The target is an AB hydrolase-1 domain-containing protein from Adineta steineri.

Target sequence: MPVVIKERNVSCIWGGTLTGILLTNDAIPTDQTNEKTIKIIGIHGWLDNLNSLLPVAKQLIDRHPNYEIYLYDRAGHGFSSHLPQGFNYSAMHNLQDLRTVIQSLRWNKEQFSIIGHSYGAMLGTVVCTFRIYFRCVYSGLFCI

Starting antibody Fv, with heavy (HC) and light (LC) chains each numbered sequentially: VH: EVQLVESGGGLVQPGGSLRLSCAASGFTFSDYIMSWVRQAPGKGLEWVATISAGGGNTYYLDSVKGRFTISRDSSKNTLYLQMNSLRAEDTAVYYCAPGFYVTGHYWGQGTLVTVSS VL: DIQMTQSPSSLSASVGDRVTITCKASQNILSLLAWYQQKPGKAPKTLIYLADTLQTGVPSRFSGSGSGTDFTLTISSLQPEDFATYFCLQNYGQSSTFGQGTKVEIK

In silico complex, binder last:
Amino acid sequence: MPVVIKERNVSCIWGGTLTGILLTNDAIPTDQTNEKTIKIIGIHGWLDNLNSLLPVAKQLIDRHPNYEIYLYDRAGHGFSSHLPQGFNYSAMHNLQDLRTVIQSLRWNKEQFSIIGHSYGAMLGTVVCTFRIYFRCVYSGLFCI
Amino acid sequence: EVQLVESGGGLVQPGGSLRLSCAASGFTFSDYIMSWVRQAPGKGLEWVATISAGGGNTYYLDSVKGRFTISRDSSKNTLYLQMNSLRAEDTAVYYCAPGFYVTGHYWGQGTLVTVSS
Amino acid sequence: DIQMTQSPSSLSASVGDRVTITCKASQNILSLLAWYQQKPGKAPKTLIYLADTLQTGVPSRFSGSGSGTDFTLTISSLQPEDFATYFCLQNYGQSSTFGQGTKVEIK
Repeated sequence: MPVVIKERNVSCIWGGTLTGILLTNDAIPTDQTNEKTIKIIGIHGWLDNLNSLLPVAKQLIDRHPNYEIYLYDRAGHGFSSHLPQGFNYSAMHNLQDLRTVIQSLRWNKEQFSIIGHSYGAMLGTVVCTFRIYFRCVYSGLFCI
Repeated sequence: EVQLVESGGGLVQPGGSLRLSCAASGFTFSDYIMSWVRQAPGKGLEWVATISAGGGNTYYLDSVKGRFTISRDSSKNTLYLQMNSLRAEDTAVYYCAPGFYVTGHYWGQGTLVTVSS
Repeated sequence: DIQMTQSPSSLSASVGDRVTITCKASQNILSLLAWYQQKPGKAPKTLIYLADTLQTGVPSRFSGSGSGTDFTLTISSLQPEDFATYFCLQNYGQSSTFGQGTKVEIK
């Protein structure tokens, strides 16, 4: 089953850009499937980047062709912008960026799940508790 | 259809400058990390530089750092490489390539840069 | 910097042979390795990404394996169009590194 990966960035209100990738399955055209697309956001851990979740995301897409997975670099990591001078890299800022990601993907009114490693798993727990918790399937994932 | 057309190559003396361009179409240029890769005649592939989708982050091969500048103009769907203080070892075919986390399936045909007295 | 050591540098083989090419990374790169084929005068072509995933349109005789530091490209039955130079590429972190290449020549 061929995994298709497309790069997709997210513009943030603080002036920066978050770099990310969207993984889908190219084997079945969407107009020929009756399966609902399952939306997943992957959040990497401390001092890491989206590559740490890429092997797991590929395995999920290979087993579940109806999955659509977005992985991104948190601010100050990978290819994402650094915060402006005078801003702090806090859990609250990371949560604000995650909300921007959800809204940019137009997933804010859809059921979605979060997978994460370490710090990324904690952020996922807060999002599910805070906004769309009753349909958010969350799991802590220790990958690599 | 994805198309990548490199241009701006040519013959230049050591110490000279060139600006390479890569015109891109068939994909959402502003979403992609972009890279330059070079290949000296008869030699292997060598990554040269990468620029983030937003343009704010750049990374360079150590031997070109300080001499080459990667940039992009999303309004023109164009990637650039400004090459200054050129040396004989910079002689190569230069390719542009979209993508970094998954190096793209698409490469341009390349543009030849020759640095020779 | 992550160094990629590719072996062999060249090999001679006949049509129908099984060919194995290896890459070793100087540090753990998970499965973030791609394989490329290049014919003279042509741009490189992606064969395999994420260590073992075959790019669309690539023949099934090509396969990739490995994770961590040791990676292998295998051509199960070499065809005339497979005589080319092969490169591995790591894309872990913010920079990429190619192996030095393996030239596959007709015996």

All structures and binding effects here are computed, not measured.

## HC N57V

Problem: HC N57, in CDR-H2, hydrogen-bonds to the backbone of target F79 and S80. What happens with valine there?

Solution: The variant is predicted to bind more tightly and becomes the incumbent. Valine gives up those bonds and rests against target F79, suggesting that nonpolar contact with this ring is worth more.

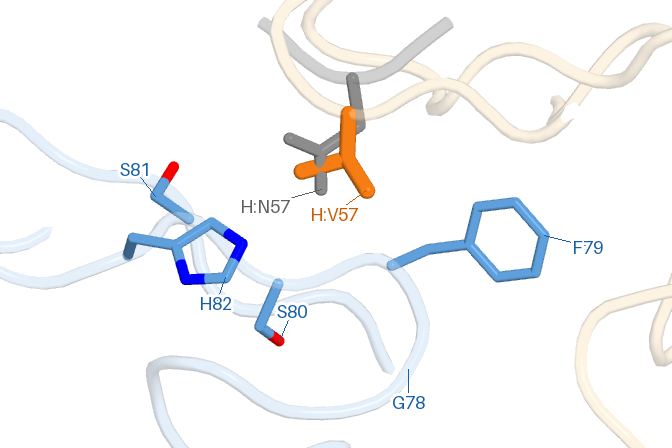
HC N57V near target G78 to H82, with the old side chain gray, the new one orange and target residues blue. Only one of the repeated predictions is pictured each time, with dashes for its possible hydrogen bonds; the discussion ignores those that don't recur across predictions.

## HC I33E + LC S31G

Problem: HC I33, in CDR-H1, lies against target T19 and F79, while LC S31, in CDR-L1, touches target P55. How do glutamate and glycine compare?

Solution: They score far below the incumbent, and no reliable bound structure emerges. A charge beside target F79 and near acidic E7 may be costly, though the glycine could also contribute.

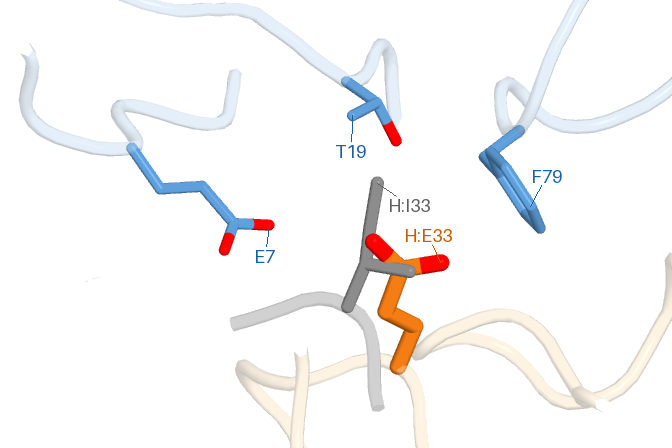
HC I33E with target E7, T19 and F79.

## LC L32E + LC Q94D

Problem: LC L32 contacts target N51, L54 and P55, while LC Q94, in CDR-L3, grazes target N49, G78 and F79. What do acids do here?

Solution: The calculation strongly disfavors the pair and cannot place the antibody with confidence. Charge plausibly suits the nonpolar target L54 and P55 poorly, but neither mutation is tested alone.

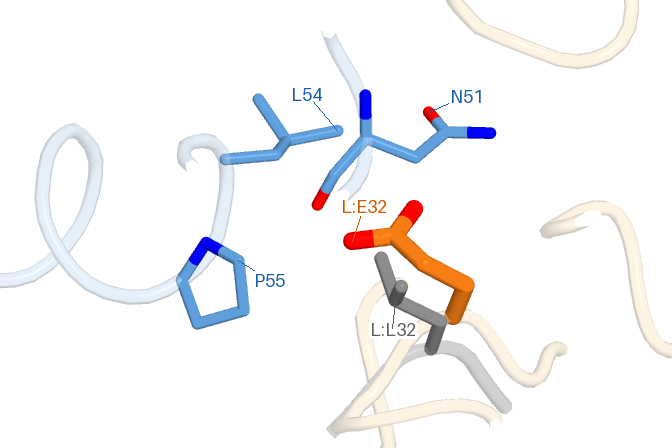
LC L32E with target N51, L54 and P55.

## LC L32I + LC T53S

Problem: LC L32 sits on target N51, L54 and P55, and LC T53, in CDR-L2, both touches and hydrogen-bonds to target K58. Do conservative mutations matter?

Solution: Together they are predicted to boost binding, giving a new incumbent. Isoleucine keeps leucine's partners, and serine keeps the hydrogen bond with less packing. LC Y92 gains hydrogen bonds to target D48 and N49 and leans on N51. The light chain may settle better, though the credit cannot be divided.

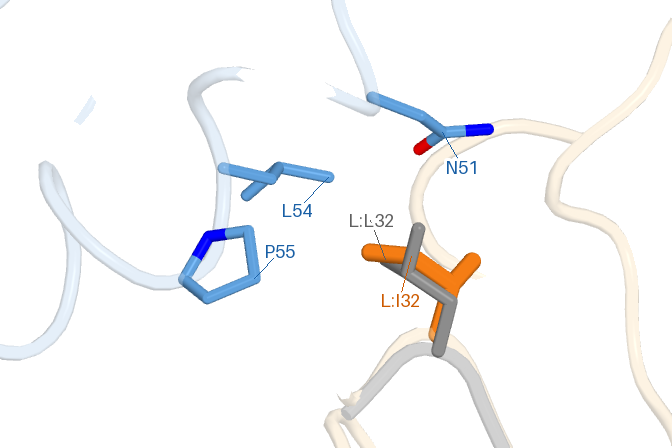
LC L32I with target N51, L54 and P55.

## HC G56D

Problem: HC G56, in CDR-H2, has no lasting contact with the target. What does aspartate change?

Solution: The score is about level, so the incumbent stays. Aspartate touches and hydrogen-bonds to target S81, while other contacts come and go. A bond at the edge may merely replace one to water.

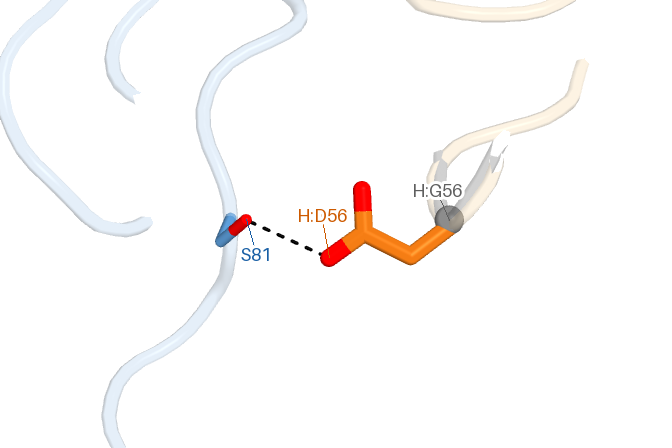
HC G56D with target S81.

## HC I33Q + HC Y59L

Problem: HC I33 contacts target E7 and F79, bonding to E7 through its own backbone. HC Y59, in CDR-H2, covers target G78 and F79 and hydrogen-bonds to the G78 backbone. How do glutamine and leucine fare?

Solution: This variant is far inferior by the score. Glutamine retains isoleucine's contacts, but leucine, lacking the ring and hydroxyl, keeps only target F79. Losing G78 is a plausible cause, although glutamine may share responsibility.

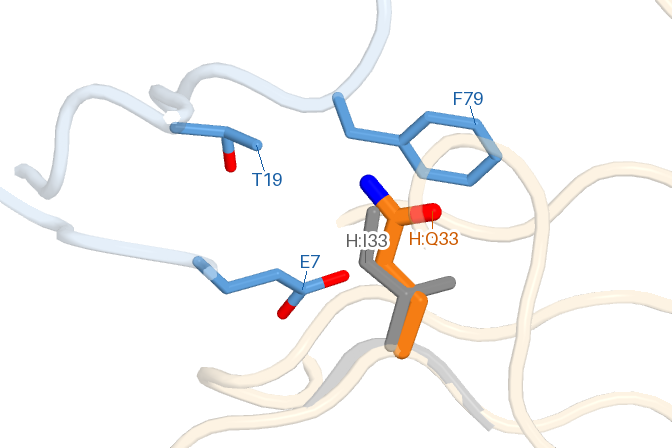
HC I33Q with target E7, T19 and F79.

## HC I33T

Problem: HC I33 lies against target E7 and F79. What follows from threonine, similarly branched but polar?

Solution: Predicted binding is essentially unchanged, and isoleucine stays. Threonine preserves the contacts and adds a side-chain hydrogen bond to target E7. Compact, branched shape may matter more here than being wholly nonpolar.

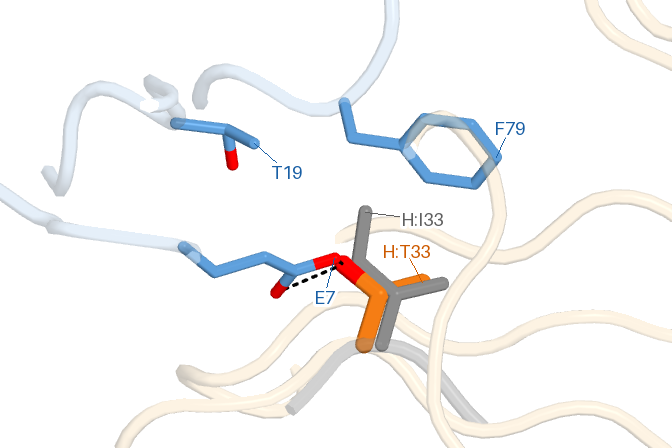
HC I33T with target E7, T19 and F79.

## LC Y92Q

Problem: LC Y92, in CDR-L3, hydrogen-bonds to target D48, leans on N51, and uses its backbone to bond to N49 and N51. What does glutamine do?

Solution: It scores about the same and is not adopted. Only the backbone bonds remain, which suggests that the tyrosine side chain adds little.

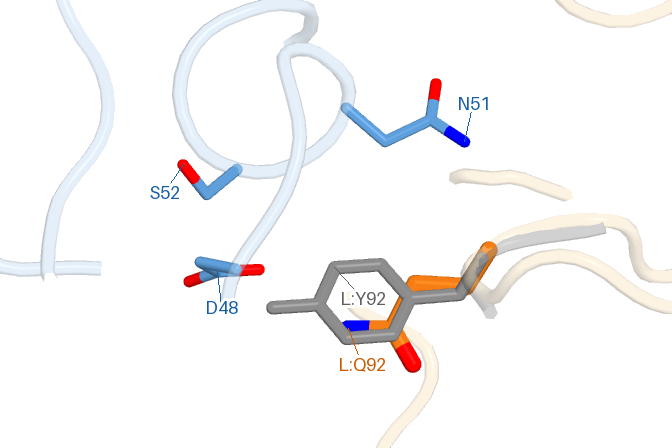
LC Y92Q with target D48, N51 and S52.

## HC D31E + LC L50R

Problem: The backbone of HC D31, in CDR-H1, bonds to target N9. LC L50, in CDR-L2, rests on target L54 and K58. What comes of longer, charged side chains?

Solution: The pair is predicted to diminish binding. Glutamate only brushes target E7 and N9, arginine contacts I5 and L54, and LC S53 loses its bond to K58. Repulsion between arginine and that lysine could contribute, as could the lost N9 bond.

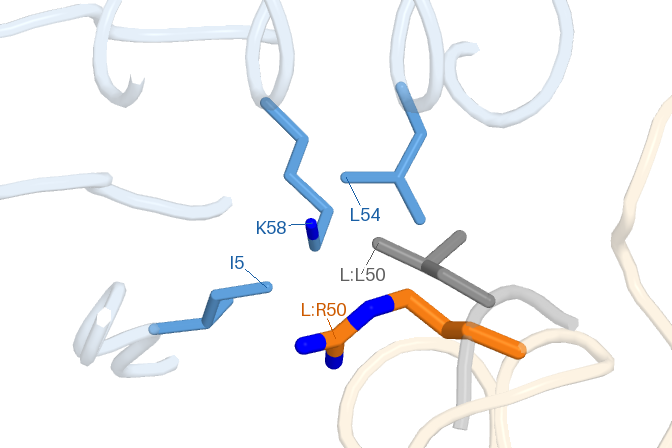
LC L50R with target I5, L54 and K58.

## HC Y101L + LC Y49I

Problem: HC Y101, in CDR-H3, nestles among target T19, N49, L50, N51, D73 and F79, hydrogen-bonding to D73. Framework residue LC Y49 bonds to the backbone of target V3. What if both become aliphatic?

Solution: The variant scores below the incumbent. Neither replacement holds a target contact, probably because both lack tyrosine's reach and hydroxyl. The share of HC Y101L is unknown.

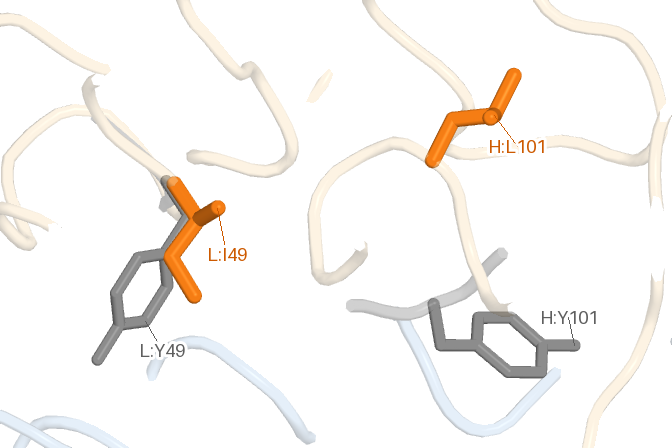
HC Y101L + LC Y49I, with the old binder laid onto the new pose and no target residue close enough to draw.

## LC Y49L

Problem: LC Y49 reaches the backbone of target V3. How does leucine perform as the only mutation?

Solution: The calculation disfavors it. Like isoleucine, leucine makes no stable target contact. Despite some heavy-chain gains, the tyrosine's hydrogen bond appears worth keeping.

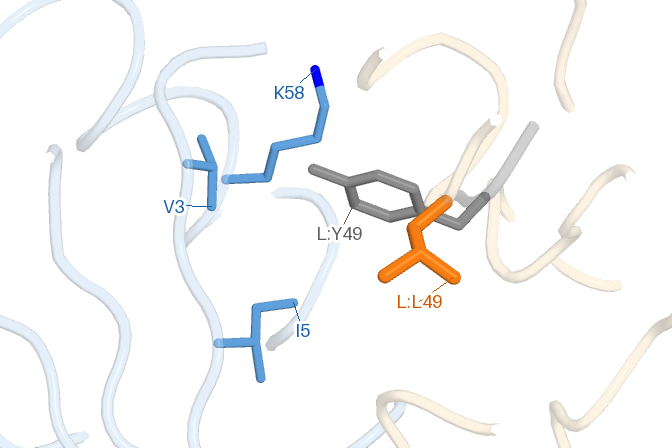
LC Y49L with target V3, I5 and K58.

## HC T50A + LC L30F

Problem: HC T50, in CDR-H2, touches target F79, and LC L30, in CDR-L1, touches target S52 and I144. What if the first shrinks and the second grows?

Solution: The variant is predicted to bind more weakly. Alanine still meets target F79, while phenylalanine trades S52 for P55. LC S31 loses target P55, LC I32 loses L54 and LC S53 loses its K58 bond. The ring may displace its neighbors, but alanine's effect is not isolated.

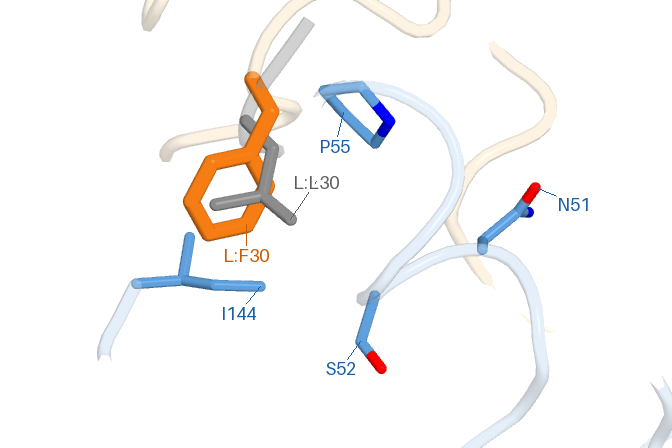
LC L30F with target N51, S52, P55 and I144.

## HC I33H + LC I32Q

Problem: HC I33 contacts target E7 and F79, and LC I32 contacts target N51, L54 and P55. How do histidine and glutamine compare?

Solution: They score far below the incumbent, with no dependable binding arrangement. Larger polar groups may fit these partly nonpolar sites badly, though either mutation could dominate.

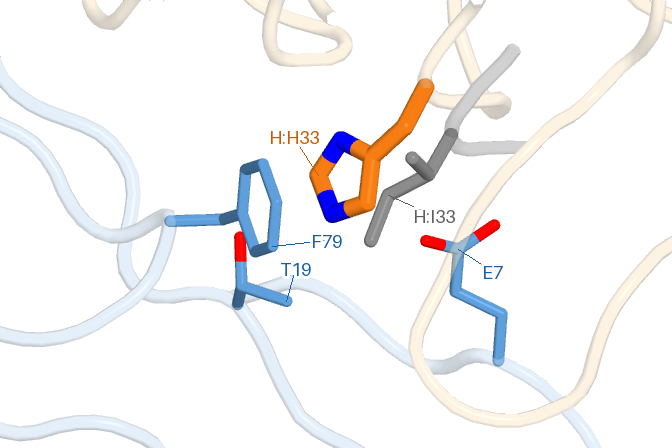
HC I33H with target E7, T19 and F79.

## LC L50F + LC N91T

Problem: LC L50 lies on target L54 and K58, and the backbone of LC N91, in CDR-L3, bonds to target N51. What do phenylalanine and threonine bring?

Solution: Predicted binding is greatly diminished. Yet phenylalanine keeps leucine's partners and adds target I5, and threonine keeps the backbone bond. With mixed changes elsewhere, the contacts do not explain the drop.

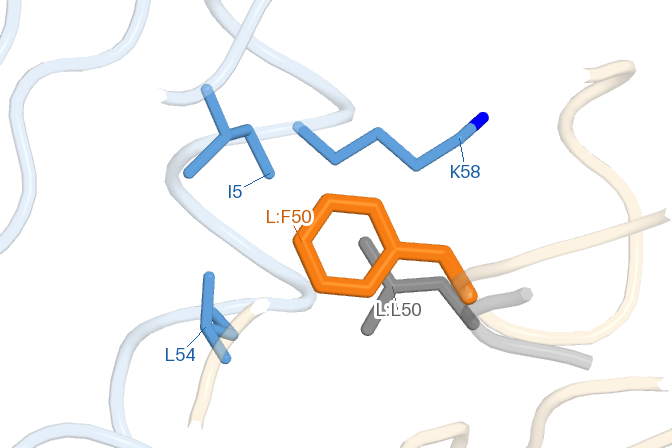
LC L50F with target I5, L54 and K58.

## LC I32V + LC S53F

Problem: LC I32 spans target N51, L54 and P55, while LC S53 hydrogen-bonds to target K58. What happens with valine and phenylalanine?

Solution: The combination is strongly disfavored by the calculation. Valine falls short of target L54, and phenylalanine contacts M1, V3 and K58 without the hydrogen bond. Either loss might outweigh the added surface.

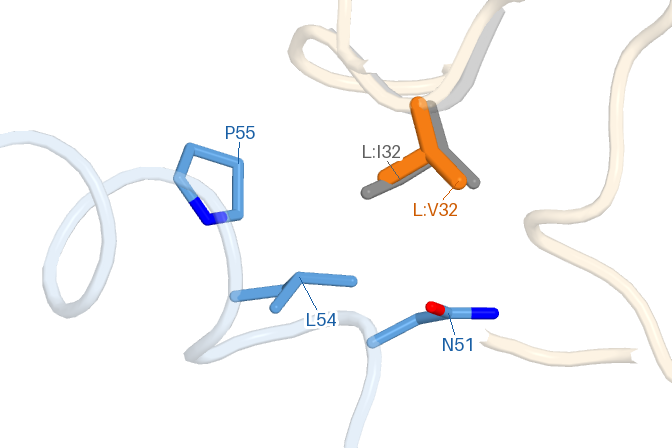
LC I32V with target N51, L54 and P55.

## The best design

The final incumbent carries HC N57V + LC L32I + LC T53S. It scores far above the start, and its modelled interface is moderately confident.

Final sequence: VH: EVQLVESGGGLVQPGGSLRLSCAASGFTFSDYIMSWVRQAPGKGLEWVATISAGGGVTYYLDSVKGRFTISRDSSKNTLYLQMNSLRAEDTAVYYCAPGFYVTGHYWGQGTLVTVSS VL: DIQMTQSPSSLSASVGDRVTITCKASQNILSILAWYQQKPGKAPKTLIYLADSLQTGVPSRFSGSGSGTDFTLTISSLQPEDFATYFCLQNYGQSSTFGQGTKVEIK

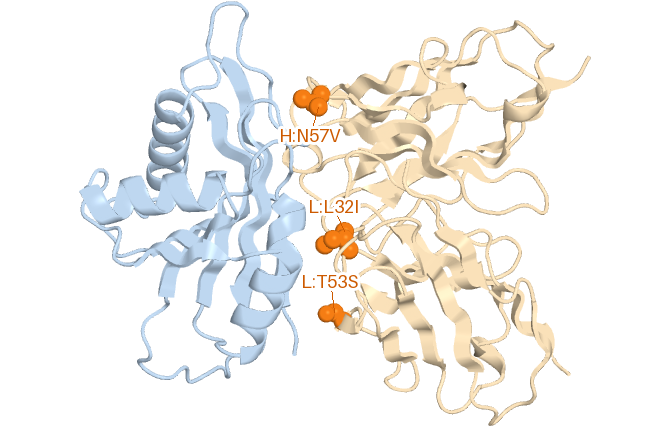
The final complex, with the target pale blue, the binder pale orange and side chains that differ from the start as orange spheres.

## What the target wants

The predictions favor surrounding target F79 with valine at HC 57, a compact branched residue at HC 33 and tyrosine at HC 59. HC Y101 reaches target D73 in the model, and LC Y49 reaches the V3 backbone. Of these three tyrosines, only LC Y49 is tested alone, and it is preferred to leucine.

Along the target helix bearing L54, P55 and K58, the favored combination is isoleucine at LC 32, leucine at LC 30 and LC 50, and a small hydroxyl side chain at LC 53. HC 56 and LC 92 tolerate the polar replacements tried, without predicted gain.

The calculations argue against charged or larger polar residues at HC 33 and LC 32, arginine at LC 50, and phenylalanine at LC 30, 50 or 53. All these warnings come from paired mutations, so each is tentative.